Engineer: The target is an Lrp/AsnC family transcriptional regulator: MEVQTEMTGTLGKYYGNKIVTALIGIETDVNLVETIGRELAKENNVEDVLIVTGQFDIVLKVRFPDYEEFQRFIVNRLSRMSGIKGSKTMMVLSIKKEMGKNLGA

The starting nanobody, numbered sequentially rather than by an antibody scheme, is: QVQLQESGGGLVQAGGSLRLSCAASGTIFSGSTMGWYRQAPGKEREFVATINPDGDTYYADSVKGRFTISRDNAKNTVYLQMNSLKPEDTAVYYCAVMQLGIDFRRYWGQGTQVTVSS

The two are predicted to dock like this:
Amino acid sequence: MEVQTEMTGTLGKYYGNKIVTALIGIETDVNLVETIGRELAKENNVEDVLIVTGQFDIVLKVRFPDYEEFQRFIVNRLSRMSGIKGSKTMMVLSIKKEMGKNLGA
Amino acid sequence: QVQLQESGGGLVQAGGSLRLSCAASGTIFSGSTMGWYRQAPGKEREFVATINPDGDTYYADSVKGRFTISRDNAKNTVYLQMNSLKPEDTAVYYCAVMQLGIDFRRYWGQGTQVTVSS
Repeated sequence: MEVQTEMTGTLGKYYGNKIVTALIGIETDVNLVETIGRELAKENNVEDVLIVTGQFDIVLKVRFPDYEEFQRFIVNRLSRMSGIKGSKTMMVLSIKKEMGKNLGA
Repeated sequence: QVQLQESGGGLVQAGGSLRLSCAASGTIFSGSTMGWYRQAPGKEREFVATINPDGDTYYADSVKGRFTISRDNAKNTVYLQMNSLKPEDTAVYYCAVMQLGIDFRRYWGQGTQVTVSS
């Protein structure tokens, strides 16, 4: 028997059933970058942790099953790391190449 | 601008209690997560407790069962009730307000000293 059809598209929750892929730039206390990087690398939904130069200290690539799980990561995990000053999120709209693999368009 | 004013710190004997308050002003943060953090001399600032806009709370393991965070949204004020205080709770306690959304921004208060004597 076919189970109920979930709402999709424009009538449901905009983010409810869509996989969330994002890049997150993180600003940290200067002496905690390595510690924070190692802690974030333990997270299952964090695919990449990069210590960078420039405006941010760490850039993450993350993938979550839905927006609710993504928001929980920002609010609960990042907020509990007192060495994080803030973050900026770049939602990924599409991936053209990943891990050296051309994914097309 | 966000302004955070902590109060309620002081000297207390082990086993005693203190209640910290933090009033947020200068912006609209009724939908913000509020929290308490602490920093002992020579140590990193550490998470103590947070309270979300919907009232959900989270605590560090070291304070569970002894500390209670609460908020008064009408006053944009967060409280920390600290019971059964121990000398290892001695620290400067910082209030924080965190903007929610896809971005994260944290604003710190100036801190209030809590000293627990044995």

Analyst: Nothing here is measured in a lab, as both the structures and the effect of each change are computed predictions.

Engineer: The first round is R106L, in CDR3. The arginine hydrogen-bonds to the backbone of target S79, M81 and I84, while its own backbone pairs with that of target K85. What happens?

Analyst: Leucine is expected to reduce affinity, so the starting design remains our template. No reliable pose emerges. The likely reason is that a hydrocarbon side chain cannot replace arginine's hydrogen bonds to the target backbone.

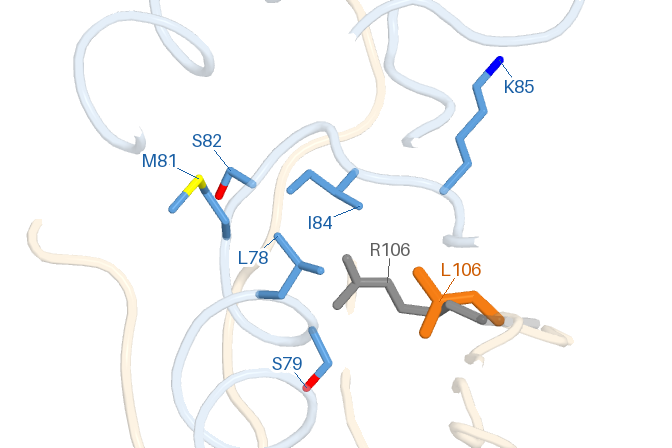
R106L is shown near target S79, M81, I84 and K85, with the old side chain gray, the new one orange and target residues blue. Each close-up shows one of several predicted models, with close polar atoms joined by dashes; only those that persist from model to model count as bonds in the text.

Engineer: What about I102L? This CDR3 isoleucine rests against target Y67, F70 and T89, with a backbone hydrogen bond to T89.

Analyst: Predicted affinity is about the same, and the template keeps isoleucine. Leucine holds the backbone bond and packs against target L11, Y67 and M91, apparently trading one set of hydrophobic contacts for a comparable one.

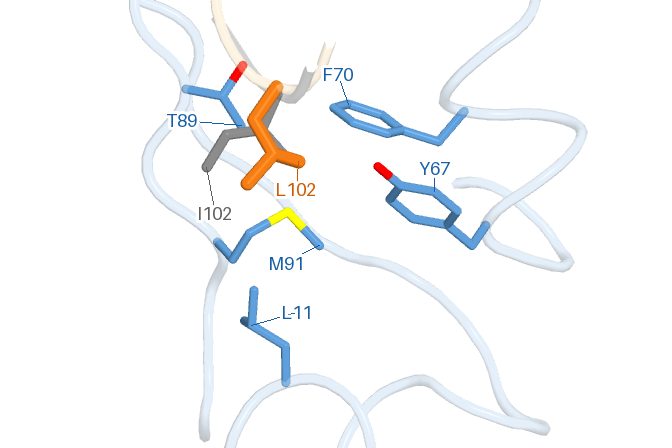
I102L is shown among target L11, Y67, F70, T89 and M91.

Engineer: Nearby in CDR3, L100 touches target V75. How does L100V fare?

Analyst: It is expected to enhance affinity and becomes the template. Valine still meets V75, while binder N52 gains a hydrogen bond to target N76 and binder F104 reaches target L78. The shorter side chain may let the nanobody settle better against this helix.

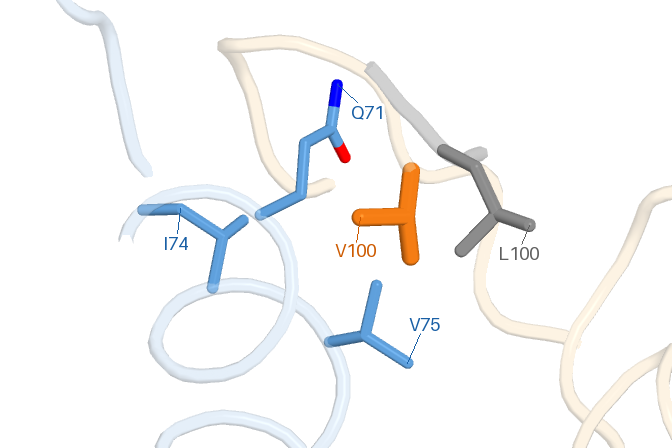
L100V is shown beside target Q71, I74 and V75.

Engineer: G101 in CDR3 only grazes target Q71 and I74. What does G101P do?

Analyst: On this template it is expected to reduce affinity sharply, so glycine stays. The complex cannot be modelled with confidence. Proline restricts the backbone, perhaps in a way the loop cannot accommodate in this setting.

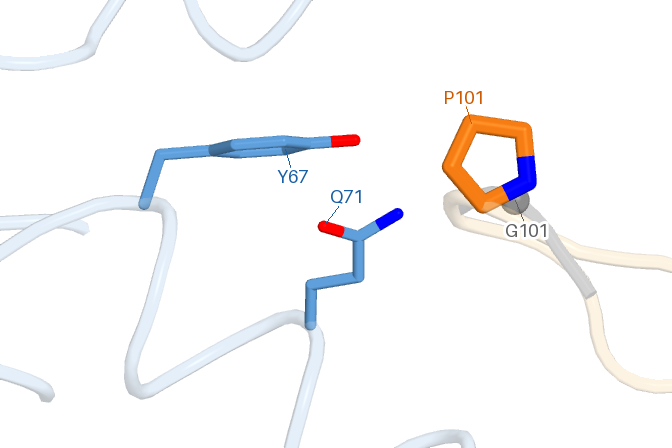
G101P is shown with target Y67 and Q71.

Engineer: And R105K? This CDR3 arginine forms a salt bridge with target E27 in the starting design, but in the template it lies near the like-charged target K88.

Analyst: Little difference in affinity is predicted, and arginine is retained. Lysine just brushes target K85 and G86. Elsewhere, binder I102 picks up target L11, and binder R106 bonds to the backbone of target S82. Keeping the positive charge may explain why the exchange matters so little.

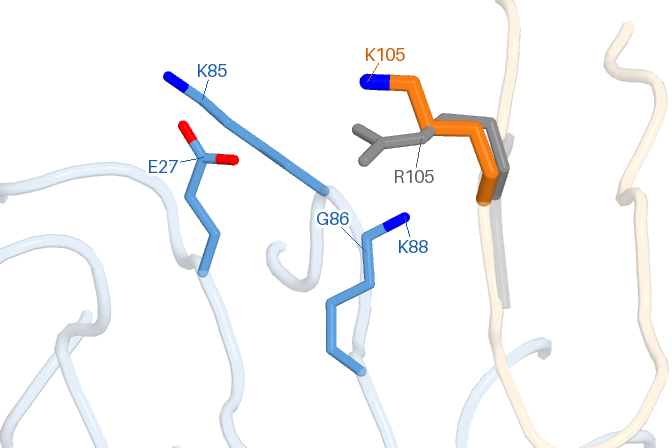
R105K is shown near target E27, K85, G86 and K88.

Engineer: F104 in CDR3 nestles against target L78, S79, I84 and G86, and its backbone bonds to target S87. What comes of F104Y?

Analyst: Tyrosine is expected to reduce affinity and is not kept. It preserves those contacts, reaches target I74 and adds a hydrogen bond to S79, so the contacts alone do not explain the loss. Possibly burying the hydroxyl costs more than its bond repays.

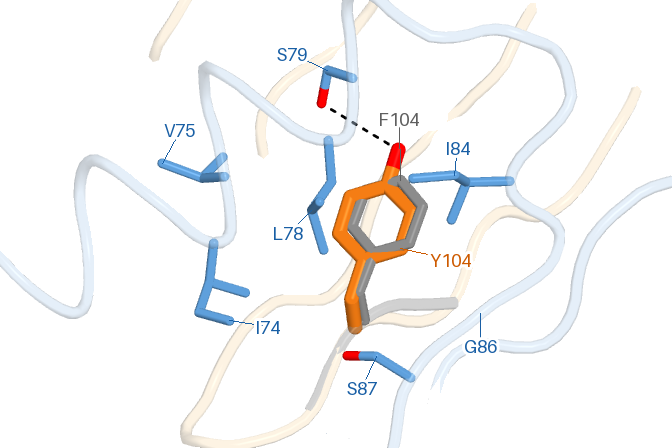
F104Y is shown among target I74, L78, S79, I84, G86 and S87.

Engineer: This round puts I102L on the template carrying V100. Isoleucine still touches target Y67, F70 and T89. What is the result?

Analyst: Again affinity is expected to stay about level, and the template stands. Leucine contacts target L11, Y67, T89 and M91 and keeps the backbone bond to T89. Binder W108 gains contact with target S82, and binder R105 is no longer close to target K88, without evident net benefit.

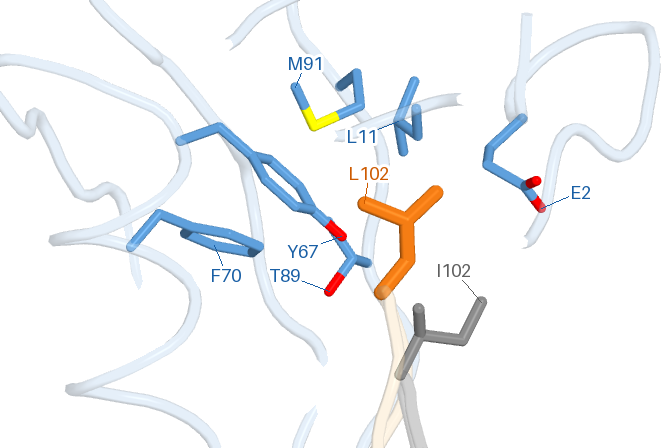
I102L is shown with target E2, L11, Y67, F70, T89 and M91.

Engineer: How about G101S, at the glycine that lightly touches target Q71 and I74?

Analyst: It is predicted to leave affinity essentially unchanged, so it is not carried forward. Serine leans on target Q4 and hydrogen-bonds to it, and binder I102 gains target L11. A bond so near the target's N-terminus may be too mobile to add much.

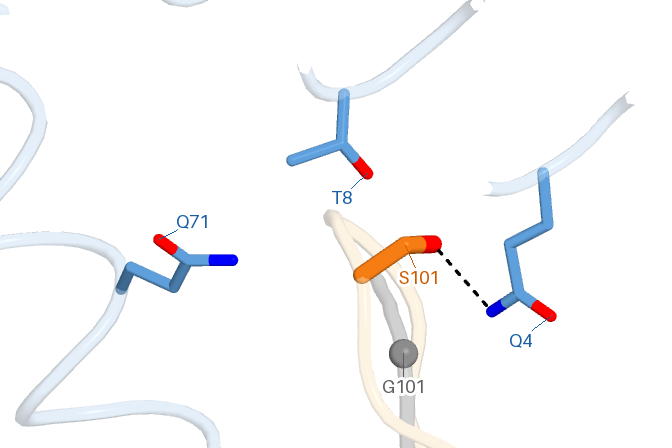
G101S is shown beside target Q4, T8 and Q71.

Engineer: In CDR2, Y58 lies against target R80. What does Y58D do?

Analyst: This change is expected to enhance affinity, and it joins the template. Aspartate forms a salt bridge with R80, and the backbone of binder Y59 gains a hydrogen bond to the same arginine. Binder R105 also loses its proximity to target K88. Pairing R80 with an opposite charge is the likeliest source of the gain.

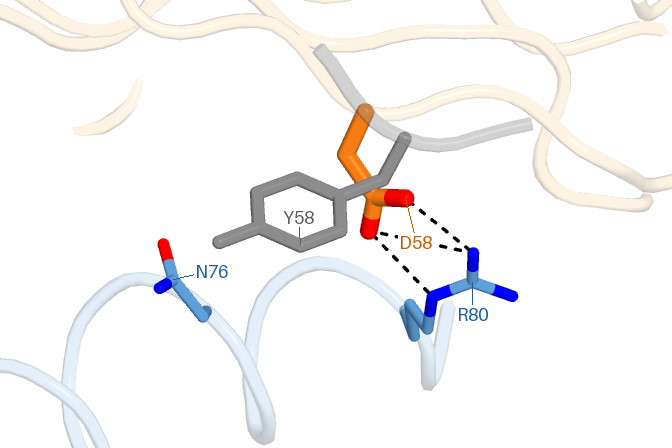
Y58D is shown with target N76 and R80.

Engineer: T33 in CDR1 contacts target V75. How does T33L compare?

Analyst: Enhanced affinity is expected, so the template takes leucine. It only skims target V75 and S79, but binder M98 now packs against S79. The benefit may be indirect, with leucine helping to position that neighboring side chain.

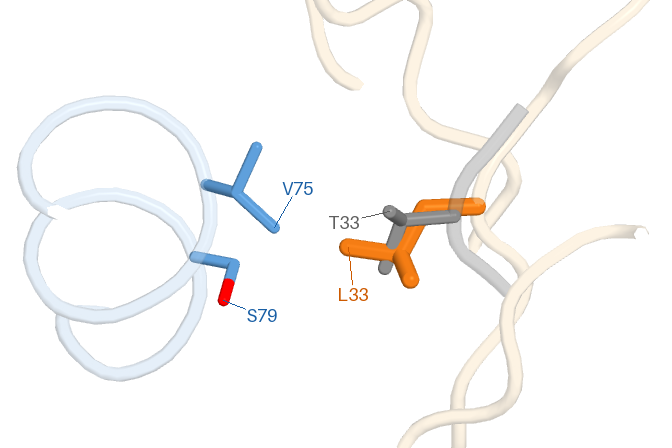
T33L is shown near target V75 and S79.

Engineer: What about F104V? The ring still sits against target L78, S79, I84 and G86, with the backbone bonded to target S87.

Analyst: A large reduction in affinity is expected, and phenylalanine stays. There is no dependable pose to inspect, but valine is probably too short to fill the space between the target's helix and strand.

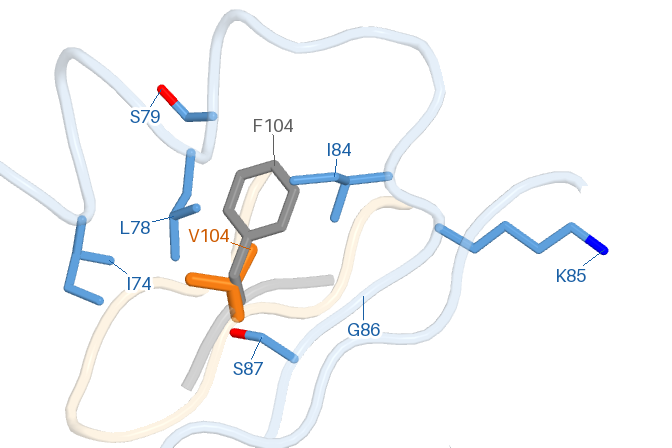
F104V is shown among target L78, S79, I84, G86 and S87.

Engineer: D103 in CDR3 touches target K88 and hydrogen-bonds to the backbone of target T89. What follows from D103P?

Analyst: Proline is expected to reduce affinity greatly, leaving the template as it is. The binder's placement becomes uncertain. Proline removes the carboxylate and may also distort the stretch of CDR3 that runs along the target's strand.

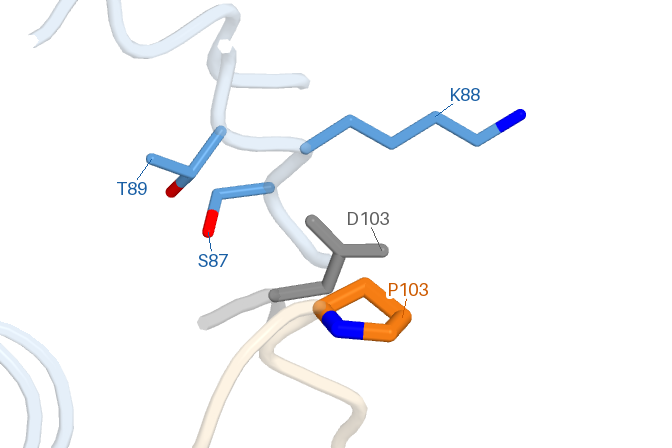
D103P is shown beside target S87, K88 and T89.

Engineer: Next is G101P on the template carrying T33L/Y58D/L100V, where the glycine backbone hydrogen-bonds to target Q71. How does it fare?

Analyst: Here it is expected to enhance affinity, and it enters the template. Proline packs against Q71, although binder V100 loses target I74 and binder I102 loses target F70. The same change is strongly disfavored before Y58D and T33L arrive. Those may seat the loop in a shape that proline can stabilize, though neither can be credited alone.

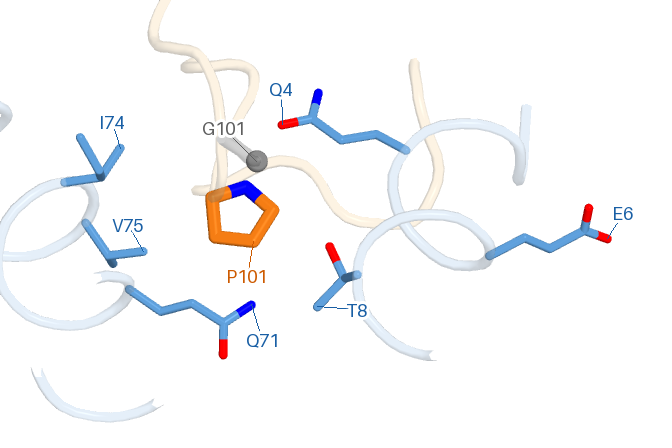
G101P is shown with target Q4, Q71, I74 and V75.

Engineer: F104 now contacts target K85 as well as L78, S79, I84, G86 and S87. What does F104M do?

Analyst: Methionine is expected to reduce affinity steeply and is set aside. No trustworthy pose results. Taken with tyrosine and valine, this suggests that the site favors a flat, nonpolar ring, and that being hydrophobic is not enough.

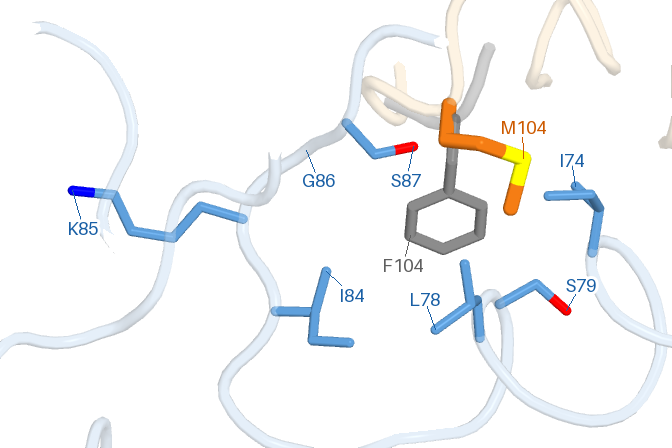
F104M is shown among target L78, S79, I84, K85, G86 and S87.

Engineer: And P101L, replacing the proline that rests on target Q71?

Analyst: Predicted affinity falls a long way, so proline remains. The model cannot place this variant confidently. Leucine may be too bulky for a spot that accepts glycine and serine on an earlier template, and it also gives up proline's backbone restraint.

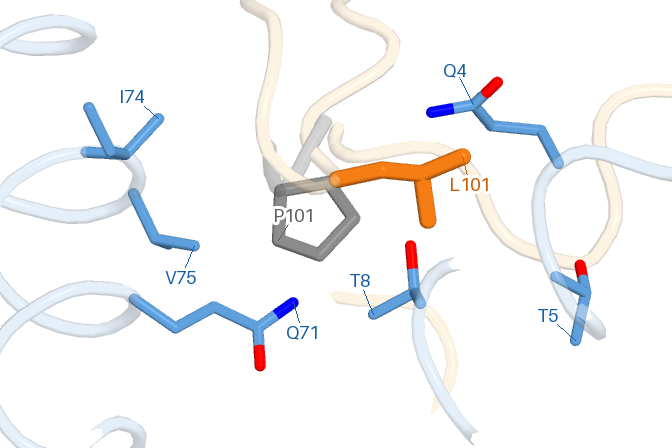
P101L is shown near target Q4, T8, Q71, I74 and V75.

Engineer: P53 in CDR2 has no consistent contact with the target. What is the effect of P53K?

Analyst: Affinity is expected to hold about steady, and the change is not adopted. Lysine finds no lasting partner either, presumably because the position is too far from the target.

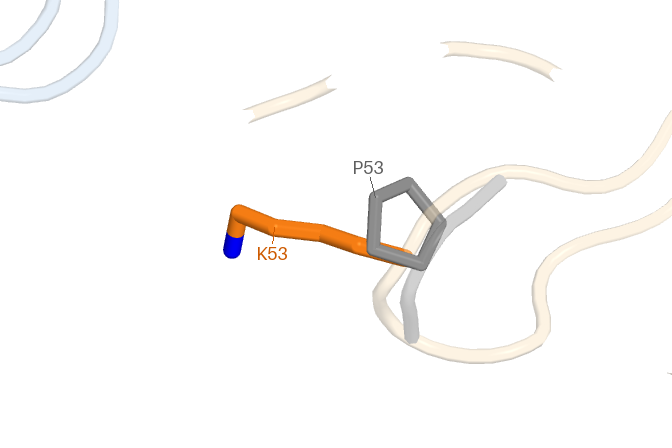
P53K is shown with no target residue near enough to draw.

Engineer: F29 in CDR1 also lacks a stable target contact. How does F29L do?

Analyst: No appreciable shift in affinity is predicted, so the template keeps phenylalanine. Leucine likewise makes no persistent contact, which suggests that this side chain contributes little to the interface.

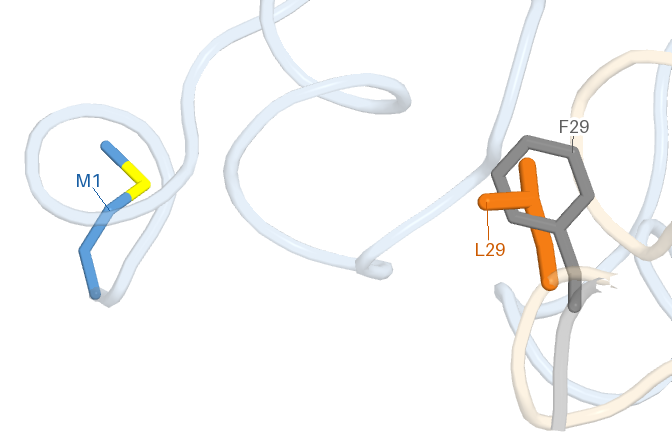
F29L is shown with target M1.

Engineer: D103 now forms a salt bridge with target K88, besides packing against it and bonding to the backbone of target T89. What about D103R?

Analyst: It is expected to reduce affinity severely, and aspartate stays. No clear binding arrangement emerges. Arginine would put a positive charge beside K88 and probably forfeit the bond to T89. Like proline, it lacks the carboxylate that seems to suit this spot.

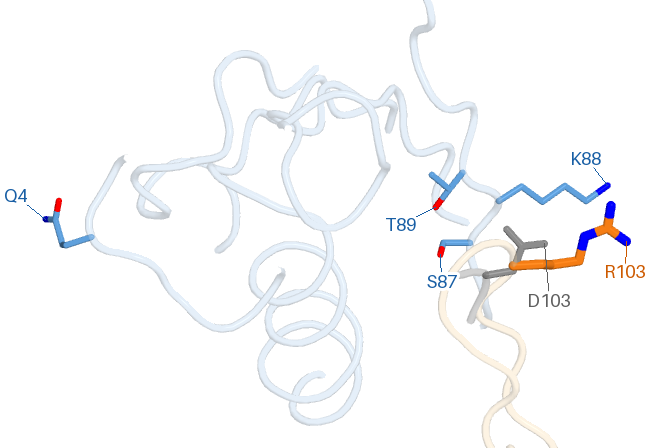
D103R is shown beside target S87, K88 and T89.

Engineer: Y59 in CDR2 hydrogen-bonds to target R80 through its backbone. What happens with Y59F?

Analyst: A large drop in affinity is expected, so tyrosine is kept. Phenylalanine makes the same backbone bond, and the contacts therefore do not explain the result. The hydroxyl might support the nanobody's own structure, but that is conjecture.

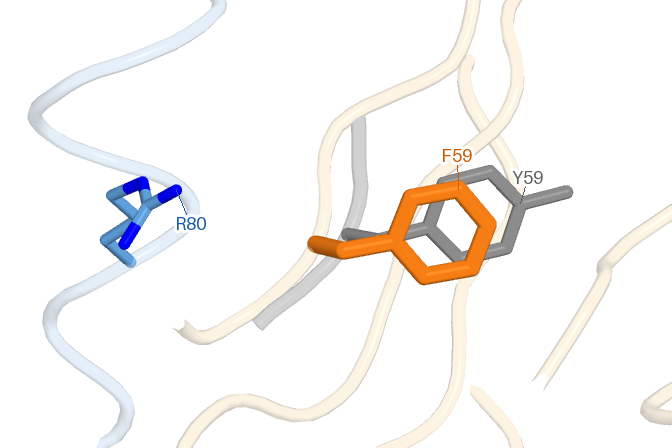
Y59F is shown near target R80.

Engineer: Which design comes out best overall?

Analyst: The template carrying T33L/Y58D/L100V/G101P. Together these changes are expected to enhance affinity greatly over the start, although the modelled interface is only moderately confident. Its sequence is: QVQLQESGGGLVQAGGSLRLSCAASGTIFSGSLMGWYRQAPGKEREFVATINPDGDTDYADSVKGRFTISRDNAKNTVYLQMNSLKPEDTAVYYCAVMQVPIDFRRYWGQGTQVTVSS

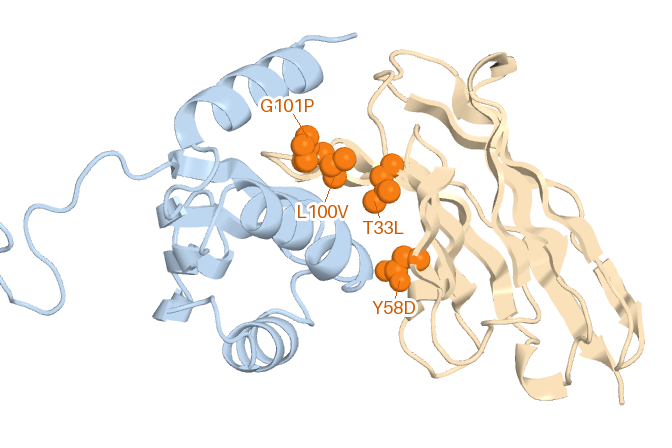
The whole final complex is shown with the target pale blue, the binder pale orange and the side chains of T33L/Y58D/L100V/G101P as orange spheres.

Engineer: So what does this target want from a binder?

Analyst: The predictions favor a CDR3 whose backbone bonds along the target strand from K85 to T89. Within that loop, they favor phenylalanine at 104 against target L78 and I84, aspartate at 103 for target K88 and T89, and arginine at 106 to bond with the target backbone at S79, M81 and I84. Binder position 102 accepts isoleucine or leucine, and 105 accepts arginine or lysine.

Along the target helix, they favor aspartate at binder position 58 opposite target R80, with valine at binder 100 and leucine at binder 33 near target V75. Proline at binder 101 suits target Q71, but is favored only on the template that already has T33L/Y58D. The binder's framework residues Y37, R45, F47 and W108 add contacts around target S79, R80 and S82, though no round tests them.

On the binder, the predictions argue against tyrosine, valine or methionine at 104, proline or arginine at 103, leucine at 101 or 106, and removing the hydroxyl of Y59.